Target, a DUF5615 domain-containing protein from Nitrospira sp. (possibly a single domain of it): MRARGIDAHNVYDLRQQGWSDAALLQSSAANGRVFVTHNIRDFMALHHTYLAQGRFHAGIVVTPMRPIGTLLTRLMTLHETTTVEEMSNTLRFL

Starting antibody Fv: VH: QVQLLESGGGLVQPGGSLRLSCAASGFTFDVYLISWVRQAPGKGLEWVSGILLYDDSTYYADSVKGRFTISRDNSKNTLYLQMNSLRAEDTAVYYCARLWYPLSPNDPTGYWGQGTLVTVSS VL: QSVLTQPPSASGTPGQRVTISCSGSSSIMGKFFVSWYQQLPGTAPKLLIYKNNERPSGVPDRFSGSKSGTSASLAISGLQSEDEADYYCSAPGSDVFSSVFGGGTKLTVL

The two are predicted to dock like this:
Amino acid sequence: MRARGIDAHNVYDLRQQGWSDAALLQSSAANGRVFVTHNIRDFMALHHTYLAQGRFHAGIVVTPMRPIGTLLTRLMTLHETTTVEEMSNTLRFL
Amino acid sequence: QVQLLESGGGLVQPGGSLRLSCAASGFTFDVYLISWVRQAPGKGLEWVSGILLYDDSTYYADSVKGRFTISRDNSKNTLYLQMNSLRAEDTAVYYCARLWYPLSPNDPTGYWGQGTLVTVSS
Amino acid sequence: QSVLTQPPSASGTPGQRVTISCSGSSSIMGKFFVSWYQQLPGTAPKLLIYKNNERPSGVPDRFSGSKSGTSASLAISGLQSEDEADYYCSAPGSDVFSSVFGGGTKLTVL
């Protein structure tokens, strides 16, 4: 069973294994998960590259550093108000 | 409806300074990239500067770096272009623009103000 | 010098199809979406095409865009006298947040 949403802690673990930003995004896309990051520059570039190449991603959310409770509340609101189709191939600011 | 209204253009001598303003309305003034684009008489469009309203990151064309400063005032929904050490080649119509920027495949069209003329001449 | 290369002029007669090319480096044109702007005489530019080939609301379907490799093309079918304008291609710069423009193409309708 896989929840639609973001696993920020999983990204940290994969980072420790030396995964690139592109590999992290591709892993999230393969699992139908929206990717959440505070690395605006790198993921804006990846977003443009994916769309220019006709490659799929399940959505990217960029956010400043926030207290975890605030972040989770805003992500839950996004999940409740946004369809899978609306997030596909889309970058949003939170 | 999105509106961008430039002001502050005029005649200035080489080496002088001028501050342009762009009053923005009709959209949330905290999530977009807003640009200054200029067009010298009889010439093409040249992107000059931009600011990402989300985090105030600023970007400049090489031709203006160190001389121009883009900034904004959230309380007035206004952005500014401070132009210093002006040269004759800075003579142009200056547009404030929300250029199309692909955050979402279904999100909005590029918007331009009507421009303000800056003339740098002795 | 423009980062993106366009022919300086193009022309056609009413009813014809005209194309305007735009080319650039692999690091820009091979990587990013291309937008097209129309500038009628004495007016501000207006977005005509975004995302290589999409039309914003209000742009007639006789305007179309395409991109292949490092080259993009704007096509205007059923040419009309009011299409006489300058046309600019645009893309993000290498930092993703700046923009670059082609030198512009003056389209004359004969």

Heavy- and light-chain residues carry the prefixes H: and L: and are numbered sequentially along each chain; target residues have no prefix. The site combines a helical stretch, from Ile40 to Ala52, with strand and loop residues around Pro64 and from Ser88 to Leu94. Nothing here is measured: all structures and effects on binding are computed. Each step makes one or more swaps in the parent, the best design up to that point.

With L:Lys31Val in CDR-L1, the binder is predicted to bind the target about as before. The lysine only grazes His48, Thr49 and Ala52, and the valine brushes these and Ala45. Neither packs firmly, which probably explains why losing the charge matters so little. The parent stays.

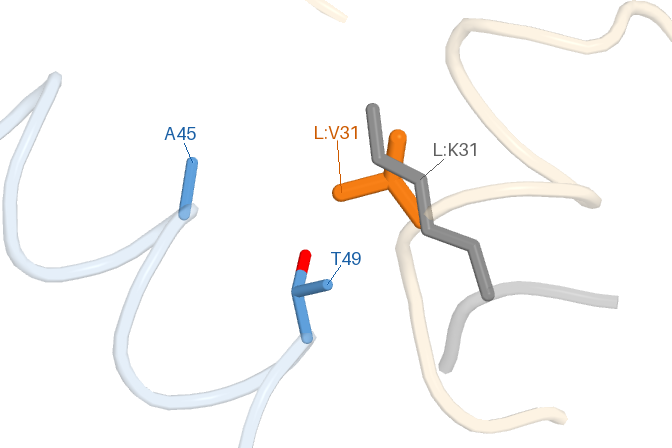
L:Lys31Val near Ala45 and Thr49, with the old side chain gray, the new one orange and target residues blue. These views use one predicted model apiece and draw its polar contacts as dashes; the text follows the consensus of the predictions, so the two can differ.

Here H:Pro102Leu, in CDR-H3, keeps predicted binding roughly steady. Leucine retains the backbone hydrogen bond to His47 and the packing on His48, and adds Met44. The pose shifts, bringing new contacts with Leu51 and Ala52, but H:Tyr54 loses its hydrogen bond to the Leu94 backbone, H:Tyr101 leaves His48 and L:Val96 leaves Met44. Gains and losses seem to cancel, and the swap is not kept.

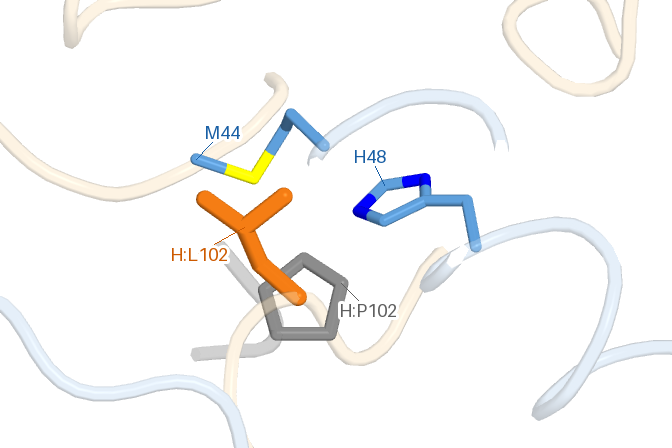
H:Pro102Leu beside Met44 and His48.

Against the parent, H:Tyr54Asn/H:Leu103Phe is predicted to make a far poorer binder. In the parent, H:Tyr54 of CDR-H2 lies against Pro64 and Phe93 and bonds to Leu94, while H:Leu103 contacts Met44 and Phe93 and pairs backbone to backbone with Leu91. The variant has no reliable placement on the target. Lost ring packing or crowding by phenylalanine could be responsible, and both swaps are dropped.

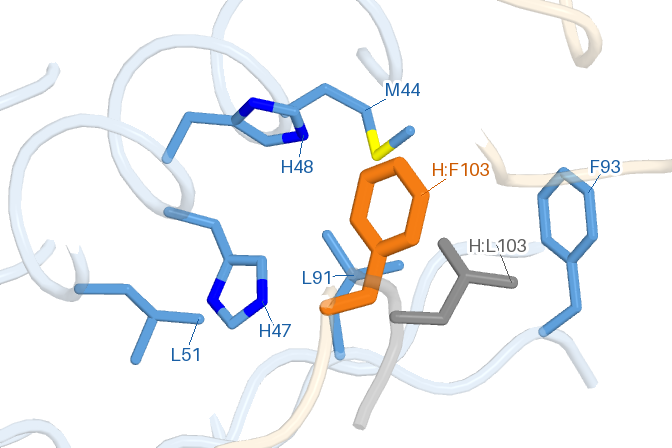
H:Leu103Phe among Met44, His47, His48, Leu51, Leu91 and Phe93.

With H:Tyr54Ser alone, the binder is expected to bind less readily. Again the model finds no dependable pose. Serine keeps a hydroxyl but is probably too short to cover Pro64 and Phe93 or reach Leu94 as tyrosine does. Tyrosine stays.

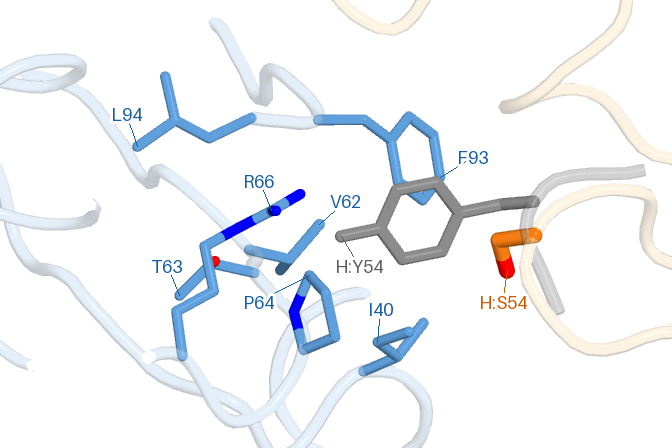
H:Tyr54Ser, overlaid on the parent's pose, near Pro64, Phe93 and Leu94.

Here L:Phe33Arg, in CDR-L1, sharply lowers predicted binding. The phenylalanine rests on Leu51 and Ala52, whereas the arginine variant cannot be placed with confidence. Those nonpolar side chains offer nothing to balance a positive charge, a likely reason for the loss. The parent is unchanged.

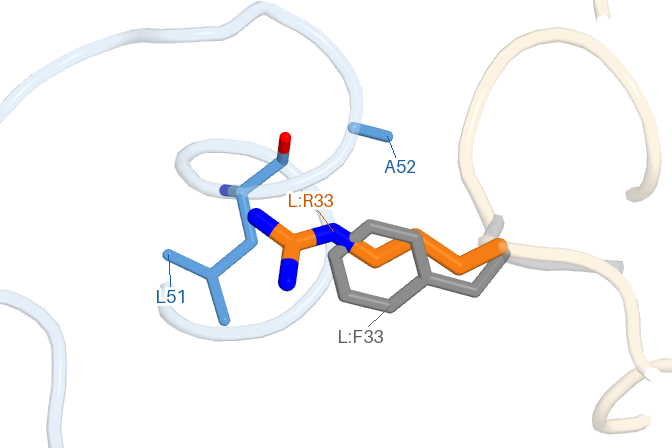
L:Phe33Arg, overlaid on the parent's pose, beside Leu51 and Ala52.

Against the parent, H:Tyr101Phe in CDR-H3 is predicted to give a better binder. Both rings pack on Met44 and His48, so the contacts do not explain the gain. Possibly the hydroxyl costs more to strip of water than it earns at the interface. This variant becomes the parent.

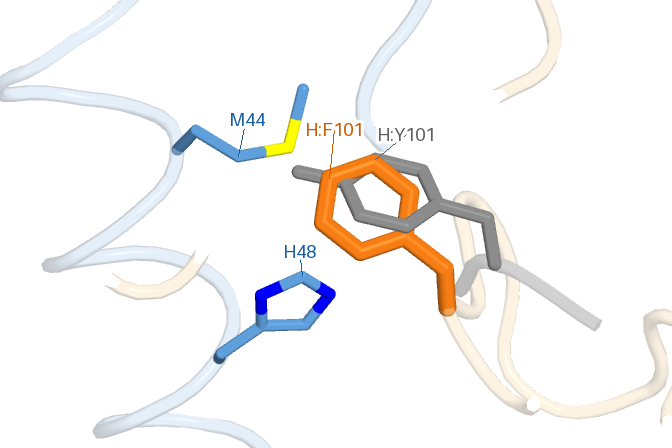
H:Tyr101Phe against Met44 and His48.

With H:Tyr54Asn/H:Phe101Asp, the binder is predicted to bind far less readily. The swaps remove one ring from Ile40 and Phe93 and another from Met44 and His48, and no convincing pose remains. Short polar side chains are probably poor covers for these largely nonpolar patches, though the two effects cannot be separated. Neither swap is kept.

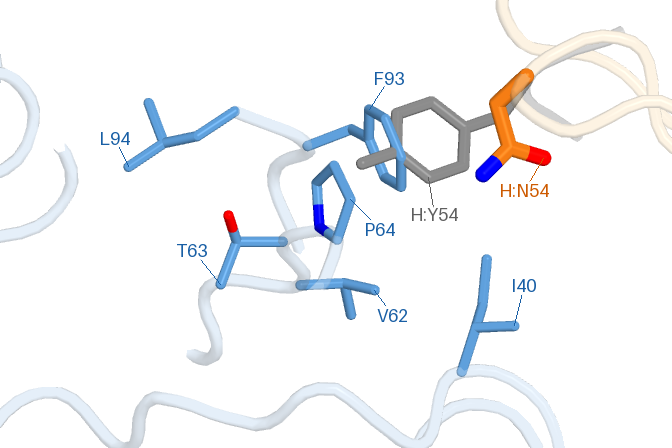
H:Tyr54Asn near Ile40, Pro64, Phe93 and Leu94.

Here L:Phe32Tyr/L:Val96Ile raises predicted binding. Their partners stay the same: His48 for L:32 in CDR-L1, and Met44, Ala45 and His48 for L:96 in CDR-L3. Isoleucine's extra carbon may fill space against the helix, or the new hydroxyl may suit a partly exposed spot, but neither swap is tested alone. Both carry forward.

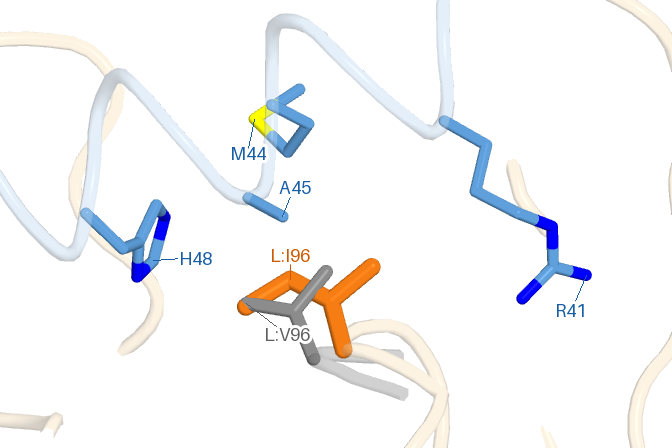
L:Val96Ile among Arg41, Met44, Ala45 and His48.

Against this updated parent, H:Pro102Leu is predicted to yield a better binder. Like the proline, leucine makes backbone hydrogen bonds to His47 and His48 and packs on Leu51, though it gives up packing on His48. Nearby, H:Trp100 gains His48 and H:Phe101 gains Phe93, suggesting that the loop settles more snugly. The same swap was neutral earlier, so its value appears to depend on the surrounding residues. It joins the parent.

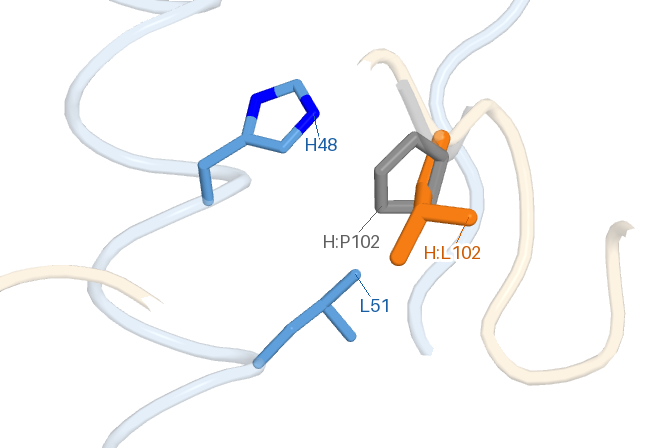
H:Pro102Leu beside His48 and Leu51.

With H:Pro105Leu, also in CDR-H3, the binder is expected to bind much less readily. Proline sits against Leu51 and Asn89, but leucine finds no lasting contact, and H:Phe101 comes off His48. The proline ring restricts the backbone and may hold the loop in shape. Proline stays.

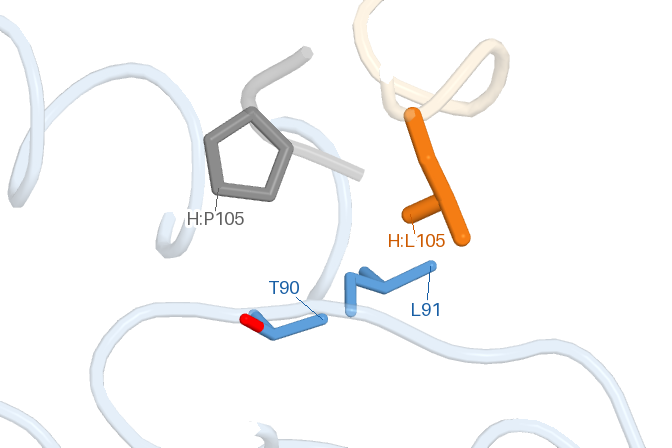
H:Pro105Leu near Thr90 and Leu91, with the parent overlaid on the new pose.

Here H:Leu102Val greatly lowers predicted binding. Valine keeps the backbone hydrogen bond to His47 but loses both the bond to His48 and the packing on Leu51. Leucine and proline can each make those contacts, so valine's branching next to the backbone may be the problem. The swap is discarded.

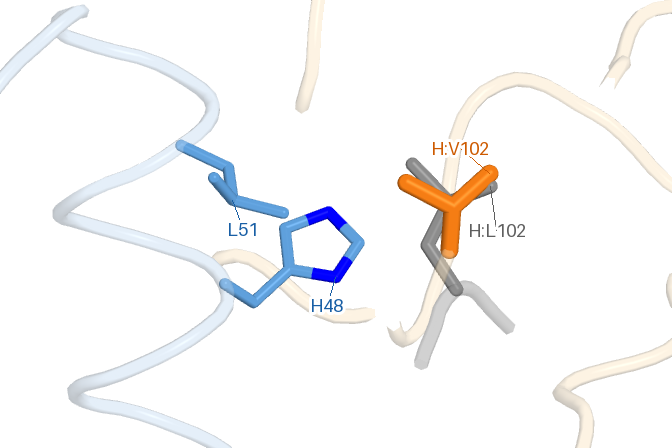
H:Leu102Val beside His48 and Leu51.

Against the parent, H:Leu52Phe/H:Tyr54Phe in CDR-H2 is predicted to leave a poorer binder. H:Phe52 adds Met44 and Phe93 to leucine's contact with Ile40. H:Phe54 still packs on Ile40, Phe93 and Leu94 and adds Pro64, but loses the hydrogen bond to the Leu94 backbone. L:Phe33 also trades Leu51 for His48. The broader packing may not repay the lost bond, or H:Phe52 may be too bulky. The parent stands.

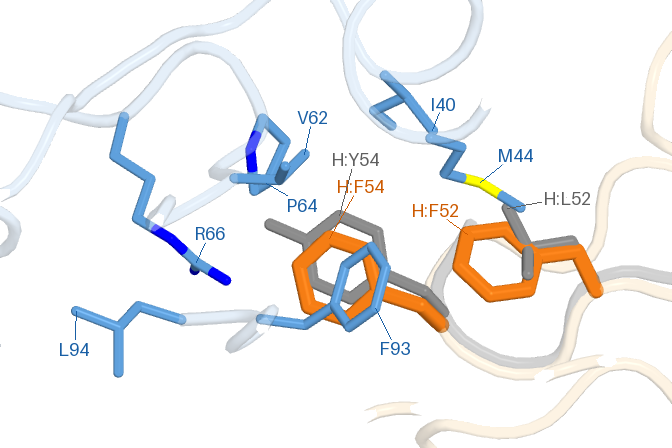
H:Leu52Phe/H:Tyr54Phe near Ile40, Met44, Pro64, Phe93 and Leu94.

With L:Phe33Trp/L:Phe97Met, the binder is predicted to bind much as before. Tryptophan keeps Leu51 and Ala52 and extends to His48, while methionine, in CDR-L3, keeps Arg41 and Met44 but lets go of Ile40. Both positions may tolerate other large hydrophobic residues, or a gain may mask a loss. The pair is not adopted.

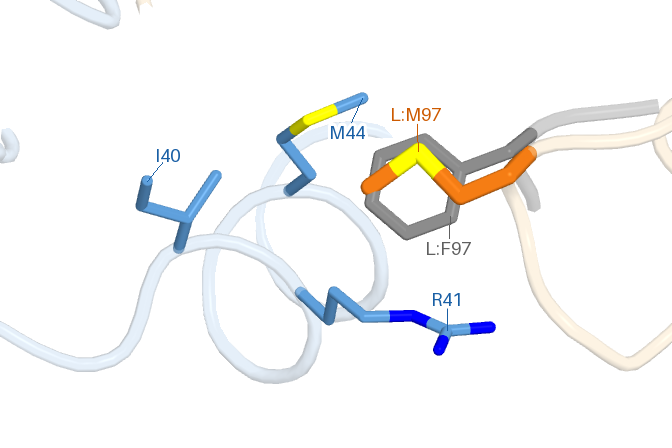
L:Phe97Met near Ile40, Arg41 and Met44.

Here H:Leu52Tyr/H:Tyr54Leu steeply lowers predicted binding. The pose shifts: H:52 moves from Ile40 to His48, and H:Leu54 contacts Ile40 and Met44, giving up Phe93 and Leu94 along with the hydrogen bond. H:Phe101 and H:Leu103 also lose Phe93, and L:Tyr32 leaves His48. New CDR-L1 contacts with Ala52 and Gln53 apparently cannot compensate. Both swaps are dropped.

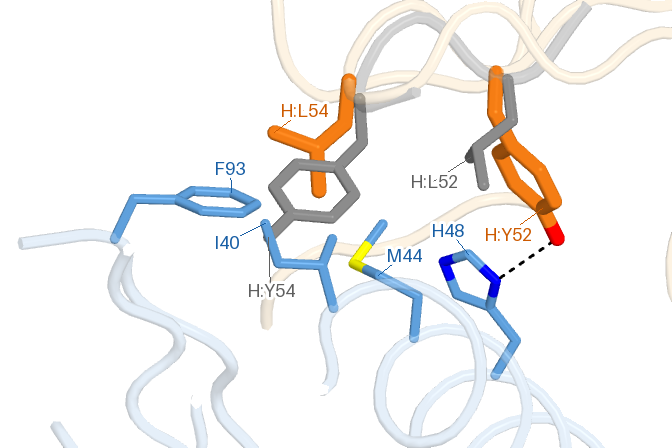
H:Leu52Tyr/H:Tyr54Leu near Ile40, Met44, His48 and Phe93, with the parent overlaid on the new pose.

Against the parent, H:Leu52Asn is predicted to make a much poorer binder. Leucine packs on Ile40, which asparagine hardly reaches. The two are similar in size, so the likely cause is a polar amide facing a hydrocarbon side chain. Leucine stays.

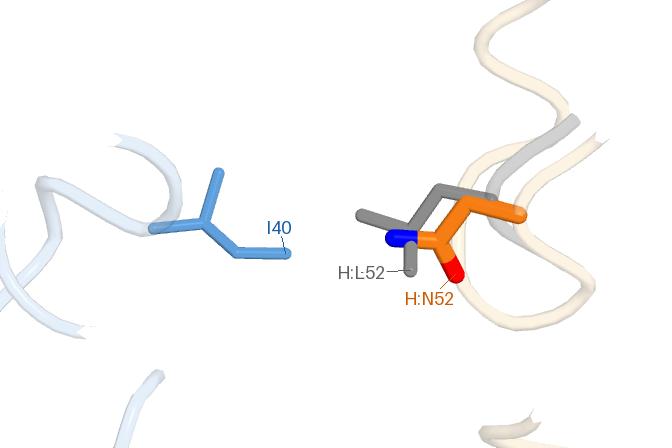
H:Leu52Asn beside Ile40.

The best design overall carries H:Tyr101Phe/H:Pro102Leu/L:Phe32Tyr/L:Val96Ile. It is predicted to bind far better than the start, with moderate confidence in the modelled interface.

Final sequence: VH: QVQLLESGGGLVQPGGSLRLSCAASGFTFDVYLISWVRQAPGKGLEWVSGILLYDDSTYYADSVKGRFTISRDNSKNTLYLQMNSLRAEDTAVYYCARLWFLLSPNDPTGYWGQGTLVTVSS VL: QSVLTQPPSASGTPGQRVTISCSGSSSIMGKYFVSWYQQLPGTAPKLLIYKNNERPSGVPDRFSGSKSGTSASLAISGLQSEDEADYYCSAPGSDIFSSVFGGGTKLTVL

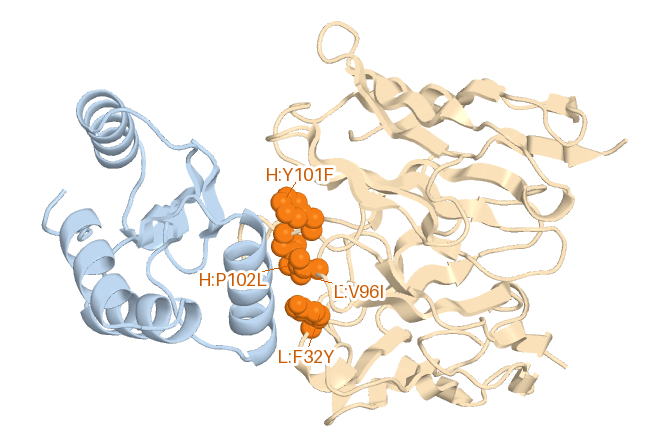
The final complex, with the target pale blue, the binder pale orange and side chains that differ from the start as orange spheres.

For this target, the predictions favor close hydrophobic packing secured by hydrogen bonds involving the backbone. CDR-H3 carries the center: phenylalanine at H:101 covers Met44, His48 and Phe93, leucine at H:102 meets Leu51 while its backbone bonds to His47 and His48, H:Leu103 pairs with Leu91, and H:105 does better as proline. In CDR-H2, they favor leucine at H:52 against Ile40 and tyrosine at H:54, which both packs on Phe93 and bonds to Leu94. On the light chain, they favor an aromatic ring at L:33, a large hydrophobic residue at L:97, and L:Tyr32 together with L:Ile96; L:31 seems to matter little.

They argue against small polar residues at H:52 or H:54, arginine at L:33, valine at H:102 and leucine at H:105. Aspartate at H:101, phenylalanine at H:103 and aromatic rings at H:52 are also suspect, though each appears only alongside a swap at H:54.